The target is a DUF6314 domain-containing protein.

Target sequence: MTLGQQDFAGTWQIARQIDDRHAGQRDTFAGHAVLTPDGADGLRYHETGVLRLGDGQGFRAERVYLWTFGADGIAVRFSDGREFHTFAPDGMAAGTDHPCGADYYRVTYDFTRWPAWQSVWNVTGPAKNYTMTSAYRRG

Starting nanobody sequence: QLQLVESGGGLVQAGGSMRLSCAASRNILHDTMGWHRQAPGKQRELVAKIPREVLIYADSVKGRFTISRDNTKNTVYLQMNSLKVEDTAVYYCAASPSSTRRIYWGQGTQVTVSS

A model of the two together, with the target as the first chain:
């Protein structure tokens, strides 16, 4: 099923696990994302919550992405407008890979259990080696 | 290699605002940038960091401090609002390049919040 801008708009609860093989620890994030209109064919993705490193202290964390909906899927950009990746909001979808300096970011999305959906990032580099799984549910 | 120079510190009354700047000697597009602080008799602690697109804040400063970066000026900022006496510390800019495990530190800038 192909999802559109109206399907994503609103508030999403996030549960995230990060298997950080470089640091040898598992981190967690719990929070929410609010997706609000950003122009005629876009959404502003604003995520906030608590990041816990290993069994240690929590930190307030947030991030912003800009989503643009088009015929070929969703283009995701960083808050400064630089390109990040694109993905098709349908079924099990691999997003486009994102090389970033010496690091390499690879993502797969799962929309088969909508309105629950998931992303899995695998990130590698000289000082990075982690898998980040984010589960989204309507909030 | 990489030099970081903090500026903007000084004396400010409680409840006031202050903005710190950190100028980097090279392009910082791919670096994790951050601010730490060290109060007298205490260990250096993370205040805020910006690994690429993520803003991470210590709980003690949430809602009051904002970290930002301007990659065209190779500069990182820390906007500090609603300052409290317990925010008094030396504030250090830090950079962690994506290609190494090194952390580069600035010399620090003193922030003093008076009651």
């Amino acid at each position: 099923m192909t999802l559109g801008q109206q399907d994503f708009a609103g508030t999403w609860q996030i549960a995230r696990q990060i298997d950080d093989r470089h640091a040898g620890q598992r981190d967690t994030f719990a929070g929410h994302a609010v997706l609000t209109p950003d122009g005629a064919d876009g959404l502003r993705y604003h995520e906030t919550g608590v990041l816990r490193l290993g069994d240690g202290q929590g930190f307030r964390a947030e991030r912003v992405y800009l989503w643009t909906f088009g015929a070929d899927g969703i283009a995701v950009r960083f808050s400064d407008g630089r390109e990040f990746h694109t993905f098709a909001p349908d079924g099990m979808a691999a997003g486009t890979d994102h090389p970033c300096g010496a690091d390499y970011y690879r993502v797969t999305y799962d929309f088969t259990r909508w309105p629950a959906w998931q992303s899995v990032w695998n990130v590698t580099g000289p000082a990075k080696n982690y898998t980040m799984t984010s589960a989204y549910r309507r909030g | 290699q990489l030099q970081l120079v903090e500026s903007g510190g000084g004396l400010v009354q409680a409840g006031g605002s202050m903005r710190l700047s950190c100028a980097a000697s090279r392009n910082i597009l791919h670096d994790t940038m951050g601010w730490h602080r060290q109060a007298p008799g205490k260990q250096r602690e993370l205040v805020a960091k910006i690994p690429r697109e993520v803003l991470i804040y210590a709980d003690s400063v949430k809602g009051r401090f904002t970290i930002s970066r301007d990659n065209t000026k190779n500069t990182v900022y820390l906007q500090m609002n609603s300052l409290k006496v317990e925010d008094t510390a030396v504030y250090y800019c830090a950079a962690s390049p994506s290609s190494t495990r090194r952390i580069y530190w600035g010399q620090g800038t003193q922030v003093t919040v008076s009651s």

All structures and binding effects described here are computed rather than measured, and experiments might show something different.

What happens with S98I, which puts a branched hydrophobic side chain into the binder's CDR3, numbering each chain sequentially? The calculation strongly disfavors it relative to the starting design. Ser98 only grazes the target's loop residues Ala102, Asp103, Pro126 and Ala127, yet with isoleucine there the nanobody can no longer be placed reliably. Perhaps the space beside these loops suits only a small or polar residue. The starting design stays.

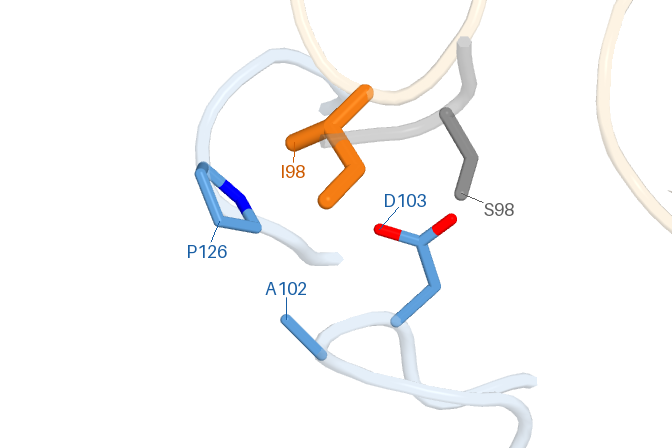
S98I is shown beside target Ala102, Asp103 and Pro126, with the old side chain in gray, the new one in orange and the target's residues in blue. Only one of the repeated predictions is pictured each time, with dashes for its possible hydrogen bonds; the description keeps to bonds found in a majority of the models.

How does P51V, in CDR2, compare? It is predicted to boost binding, and this variant becomes the best design so far. Neither proline nor valine makes a lasting contact with the target, so the contacts do not explain the gain. One possibility is that removing proline's constraint on the backbone lets the neighboring binder residues settle more comfortably.

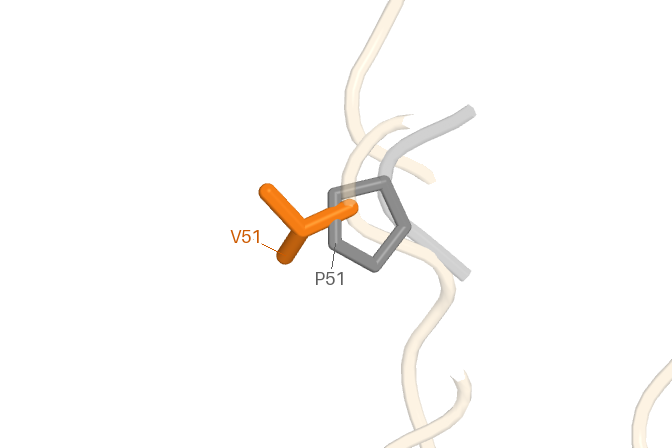
P51V is shown with no target residue near enough to draw.

With Val51 in place, what comes of E53D, which keeps the negative charge on a shorter side chain? This replacement is expected to help, and it is carried forward. The binder's Glu53 rests against target Tyr65 and Phe78, while Asp53 retains only the contact with Phe78. Touching more of the target is thus not always an advantage. The shorter side chain may hold its charge in a better place beside these aromatic rings.

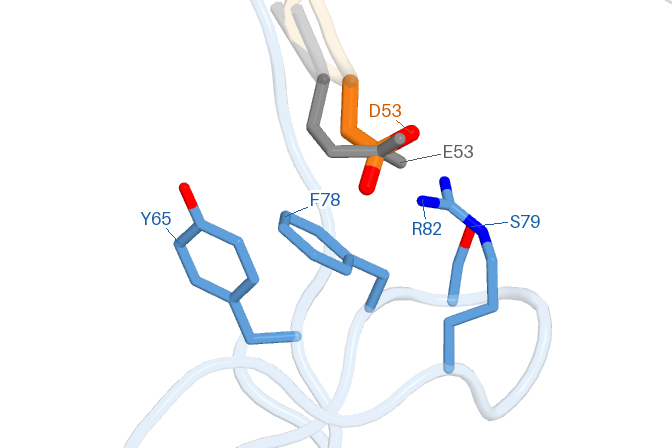
E53D is shown with target Tyr65, Phe78, Ser79 and Arg82.

What if the neighboring arginine becomes an aromatic residue, through R52Y? Binding is predicted to diminish sharply, so Arg52 stays. In the best design so far, it lies against target Phe78, Phe84, Cys100 and Tyr105, a largely hydrophobic patch. With tyrosine the nanobody shifts, and Tyr52 instead meets target Ile18, Tyr130 and Met132 and hydrogen bonds to Asp20 and Asp27. The binder's Leu29 and His30 move onto target Phe78, with Leu29 also reaching Cys100, while binder His30 leaves target Gly101 and binder Asp53 leaves Phe78. The new contacts apparently cannot make up for the original arrangement.

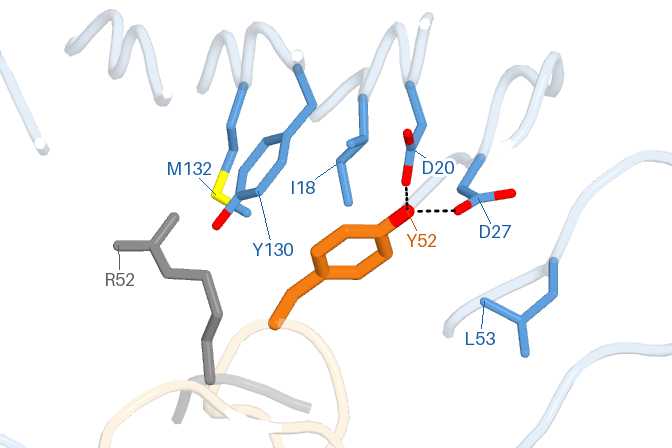
R52Y is shown with the old binder laid onto the new pose, among target Ile18, Asp20, Asp27, Leu53, Tyr130 and Met132.

How do two adjacent aromatic replacements, R52W+D53F, fare? The pair is strongly disfavored by the calculation and is dropped. The binder's Trp52 keeps arginine's partners on the target and adds His98, and Phe53 touches target Phe78 just as aspartate does. These contacts offer no clear reason for the loss. Neighboring rings might crowd each other, or position 53 might need a polar group, but this trial alone cannot assign the cost to either replacement.

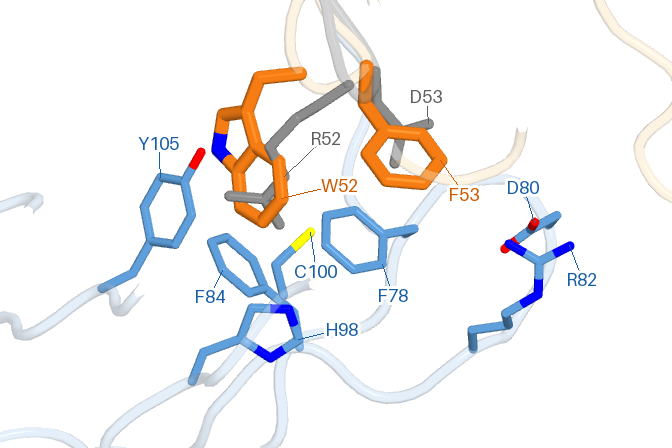
R52W+D53F is shown with target Phe78, Asp80, Arg82, Phe84, His98, Cys100 and Tyr105.

And if the rings go into separate loops, with V54Y+S98W? This is expected to hurt badly, and neither replacement is kept. Beforehand, the binder's Val54 leans on target Arg63. In the variant the pose changes, with Tyr54 hydrogen bonding to target Arg16 and touching Phe29, Leu51, Ala61 and Arg63, while Trp98 lands on target Asp20 and Tyr130. Other contacts form, including a salt bridge from binder Arg52 to target Asp27, but the binder's His30, Leu46 and Arg52 lose target Gly101, Phe59 and Tyr105, respectively. The added bulk plausibly pushes the nanobody out of position, though either replacement could be responsible.

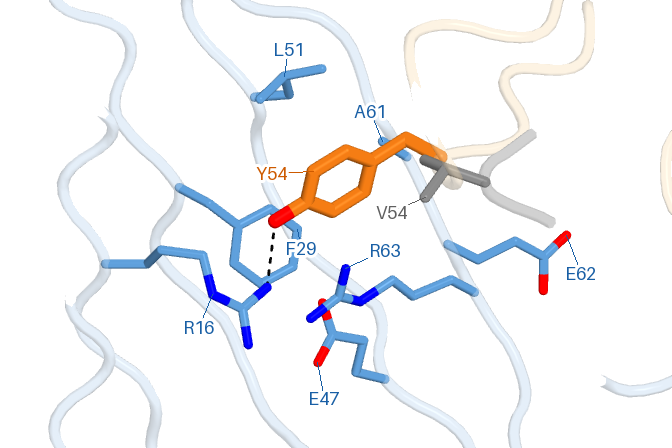
V54Y is shown with target Arg16, Phe29, Glu47, Leu51, Ala61, Glu62 and Arg63.

What does R52K, an exchange of one positive side chain for another, do? It is predicted to diminish binding greatly, and the best design so far is unchanged. Whereas arginine sits on the target's hydrophobic patch, the lysine variant finds no dependable binding arrangement. Charge alone is evidently insufficient. Arginine's flat group spreads its charge and can lie against aromatic rings, while lysine's compact charged tip may be harder to bury there.

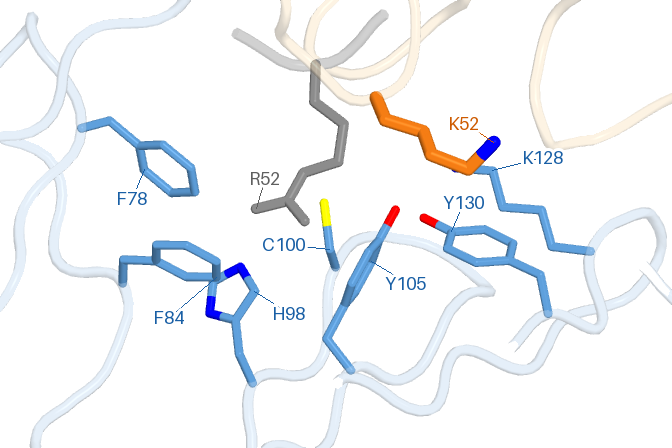
R52K is shown with the variant laid onto the earlier design's pose, near target Phe78, Phe84, His98, Cys100, Tyr105, Lys128 and Tyr130.

What about R52W on its own? Predicted binding is about the same, so arginine is retained. Trp52 covers the same target residues, Phe78, Phe84, Cys100 and Tyr105, which suggests that the patch does not require a positive charge. It also points to D53F, alone or in combination with Trp52, as the source of the loss with R52W+D53F.

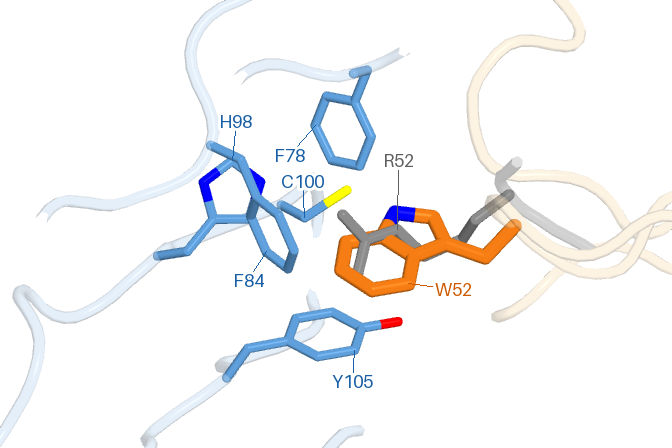
R52W is shown with target Phe78, Phe84, His98, Cys100 and Tyr105.

Where does R52M, with its unbranched, sulfur-containing side chain, fall? The calculation strongly favors it, making this the best design so far. Met52 contacts the same patch as arginine, and further contacts appear in CDR3: binder Ser98 settles against target Ala102 and hydrogen bonds to its backbone, and binder Arg101 reaches target Ala127. A reasonable inference is that methionine combines the flexibility to fit among the rings with no charge to bury. Lysine and arginine are flexible but charged, while tyrosine and tryptophan are neutral but carry rigid rings.

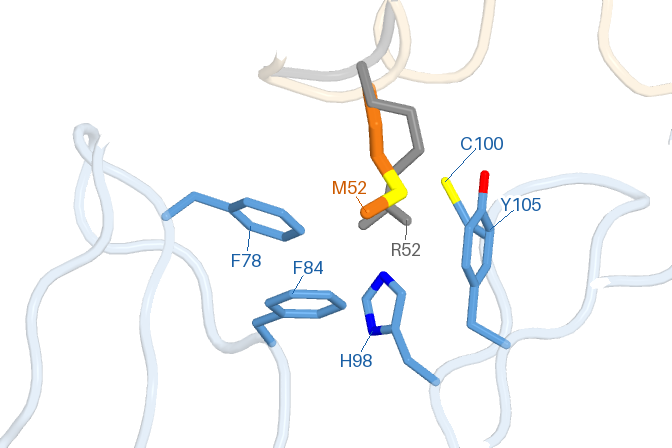
R52M is shown with target Phe78, Phe84, His98, Cys100 and Tyr105.

Now that Met52 is present, what is the effect of S98Y? It is expected to hurt considerably, and serine stays. Tyr98 touches target Gly101 and Ala102 but gives up the hydrogen bond to the Ala102 backbone. Binder Met52 also loses target Cys100, and binder Arg101 loses target Ala127. A potentially repulsive approach between binder Arg69 and target Arg82 disappears, without rescuing the variant. Tyrosine has a hydroxyl too, but probably holds it too far out to stand in for serine's.

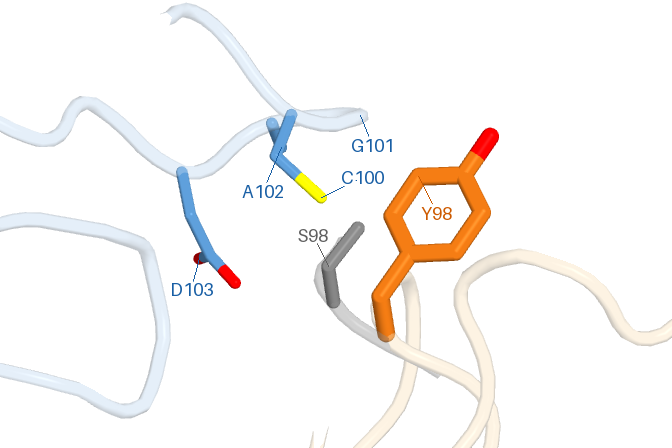
S98Y is shown with target Cys100, Gly101, Ala102 and Asp103.

What follows from V54Q, which makes this CDR2 position longer and polar? The calculation shows no real preference, and valine is kept. Val54 simply rests on target Arg63, whereas Gln54 also hydrogen bonds to it and touches target Ala61, and binder Ile56 picks up target Leu51. The cost of taking a flexible polar side chain out of water and fixing it in place may cancel what these contacts offer.

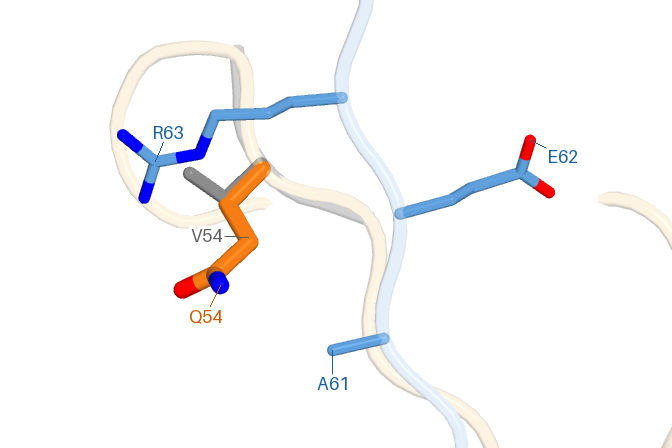
V54Q is shown with target Ala61, Glu62 and Arg63.

How does the design respond to I56W, which enlarges a hydrophobic side chain? Binding is predicted to diminish steeply, so the replacement is set aside. Ile56 lies against target Phe59, and with tryptophan the complex has no trustworthy pose. Its binder neighbors, Leu55 and Tyr57, form backbone hydrogen bonds with target Glu62 and Arg60. A bulky ring between them could disturb that pairing along the target's strand.

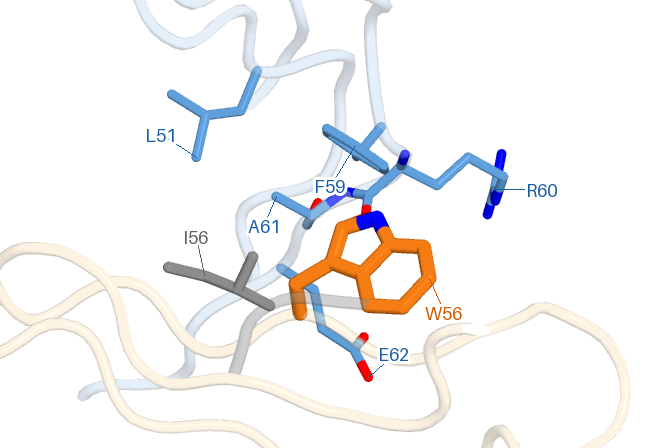
I56W is shown with target Leu51, Phe59, Arg60, Ala61 and Glu62.

What happens when L29Q+V54D places polar side chains opposite target arginines? The pair is disfavored by the calculation and is not carried forward. Asp54 stays against target Arg63 and forms a salt bridge with it. In CDR1, however, Gln29 has no stable contact where Leu29 rests on target Arg82. Losing that contact may outweigh the salt bridge, or aspartate may itself be costly to remove from water. The trial does not separate these effects.

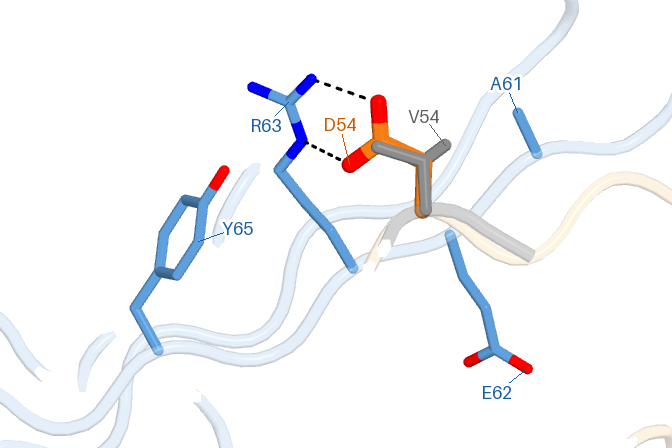
V54D is shown with target Ala61, Glu62, Arg63 and Tyr65.

What of D53W+S96Q, which enlarges a residue in each of CDR2 and CDR3? Together they are predicted to boost binding, and both enter the best design so far. The binder's Asp53 touches target Phe78 and forms a salt bridge with Arg82, but also sits near the target's negatively charged Asp80. Trp53 lies against all of these and hydrogen bonds to Asp80, something phenylalanine's ring cannot do. Binder Arg69 also ceases to sit close to target Arg82. Gln96 merely brushes target Ala127, where Ser96 has no regular partner. The contacts make Trp53 the likelier contributor, but neither replacement is tested alone.

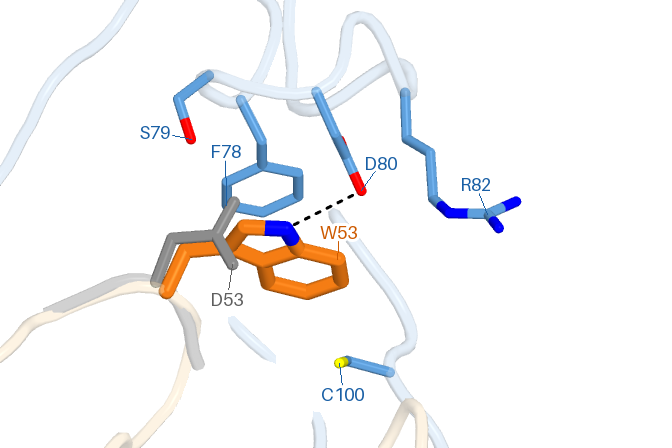
D53W is shown with target Phe78, Ser79, Asp80, Arg82 and Cys100.

What does reversing a charge in CDR3 with R101E bring? It is expected to hurt severely, and arginine stays. Arg101 lies against target His22 and Ala127 and hydrogen bonds to the backbone of target Pro126. With glutamate, the nanobody's placement becomes uncertain. That side chain is shorter and cannot donate a hydrogen bond to a backbone carbonyl, which may remove an anchor for the loop.

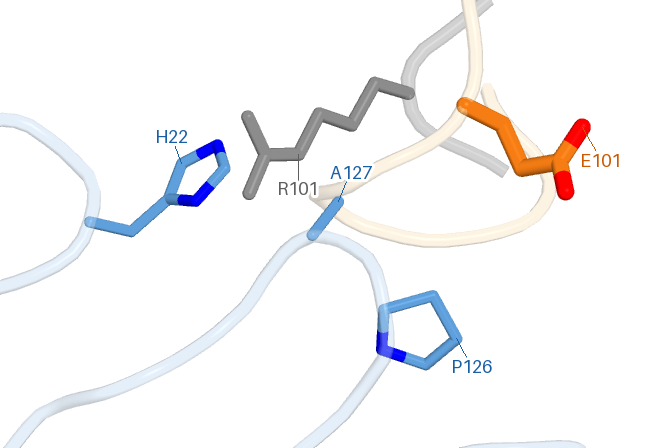
R101E is shown with the variant laid onto the earlier design's pose, beside target His22, Pro126 and Ala127.

The best design overall differs from the start by P51V+R52M+E53W+S96Q. The calculation strongly favors it over the starting nanobody, and its interface is predicted with confidence.

Final nanobody sequence: QLQLVESGGGLVQAGGSMRLSCAASRNILHDTMGWHRQAPGKQRELVAKIVMWVLIYADSVKGRFTISRDNTKNTVYLQMNSLKVEDTAVYYCAAQPSSTRRIYWGQGTQVTVSS

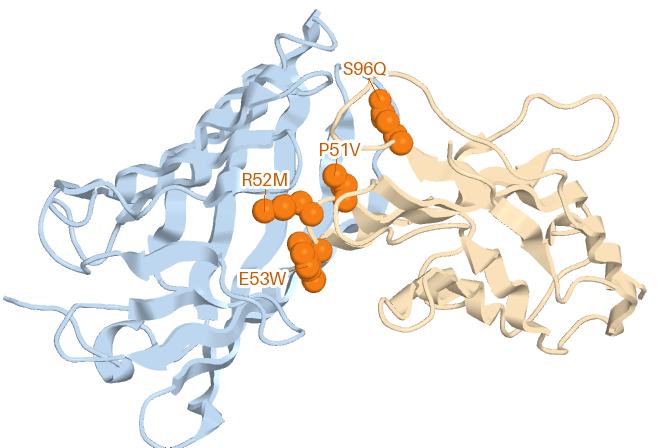
The whole final complex is shown with the target in pale blue, the binder in pale orange and the side chains that differ from the start as orange spheres.

So what does this target want from a binder? The predictions favor an interface centered on CDR2, with a flexible, uncharged methionine at position 52 against target Phe78, Phe84, Cys100 and Tyr105. Beside it, they prefer valine to proline at 51. At 53 they favor tryptophan, tested together with Gln96, which can both cover target Phe78 and Arg82 and donate a hydrogen bond to Asp80. The backbones of binder Leu55 and Tyr57 pair with the target's strand, while the modestly sized Val54 and Ile56 rest on target Arg63 and Phe59.

Around this center, the favored design keeps Leu29 on target Arg82, His30 on target Cys100 and Gly101, and framework Leu46 on target Phe59. In CDR3, the small Ser98 and the long, positive Arg101 hydrogen bond to the backbone of the target's loops. The predictions argue against lysine or tyrosine at binder position 52, phenylalanine at 53 beside Trp52, tryptophan at 56, bulk at 98 and glutamate at 101. They also give no reason to add a hydrogen bond or salt bridge for its own sake, especially when existing contacts are lost along the way.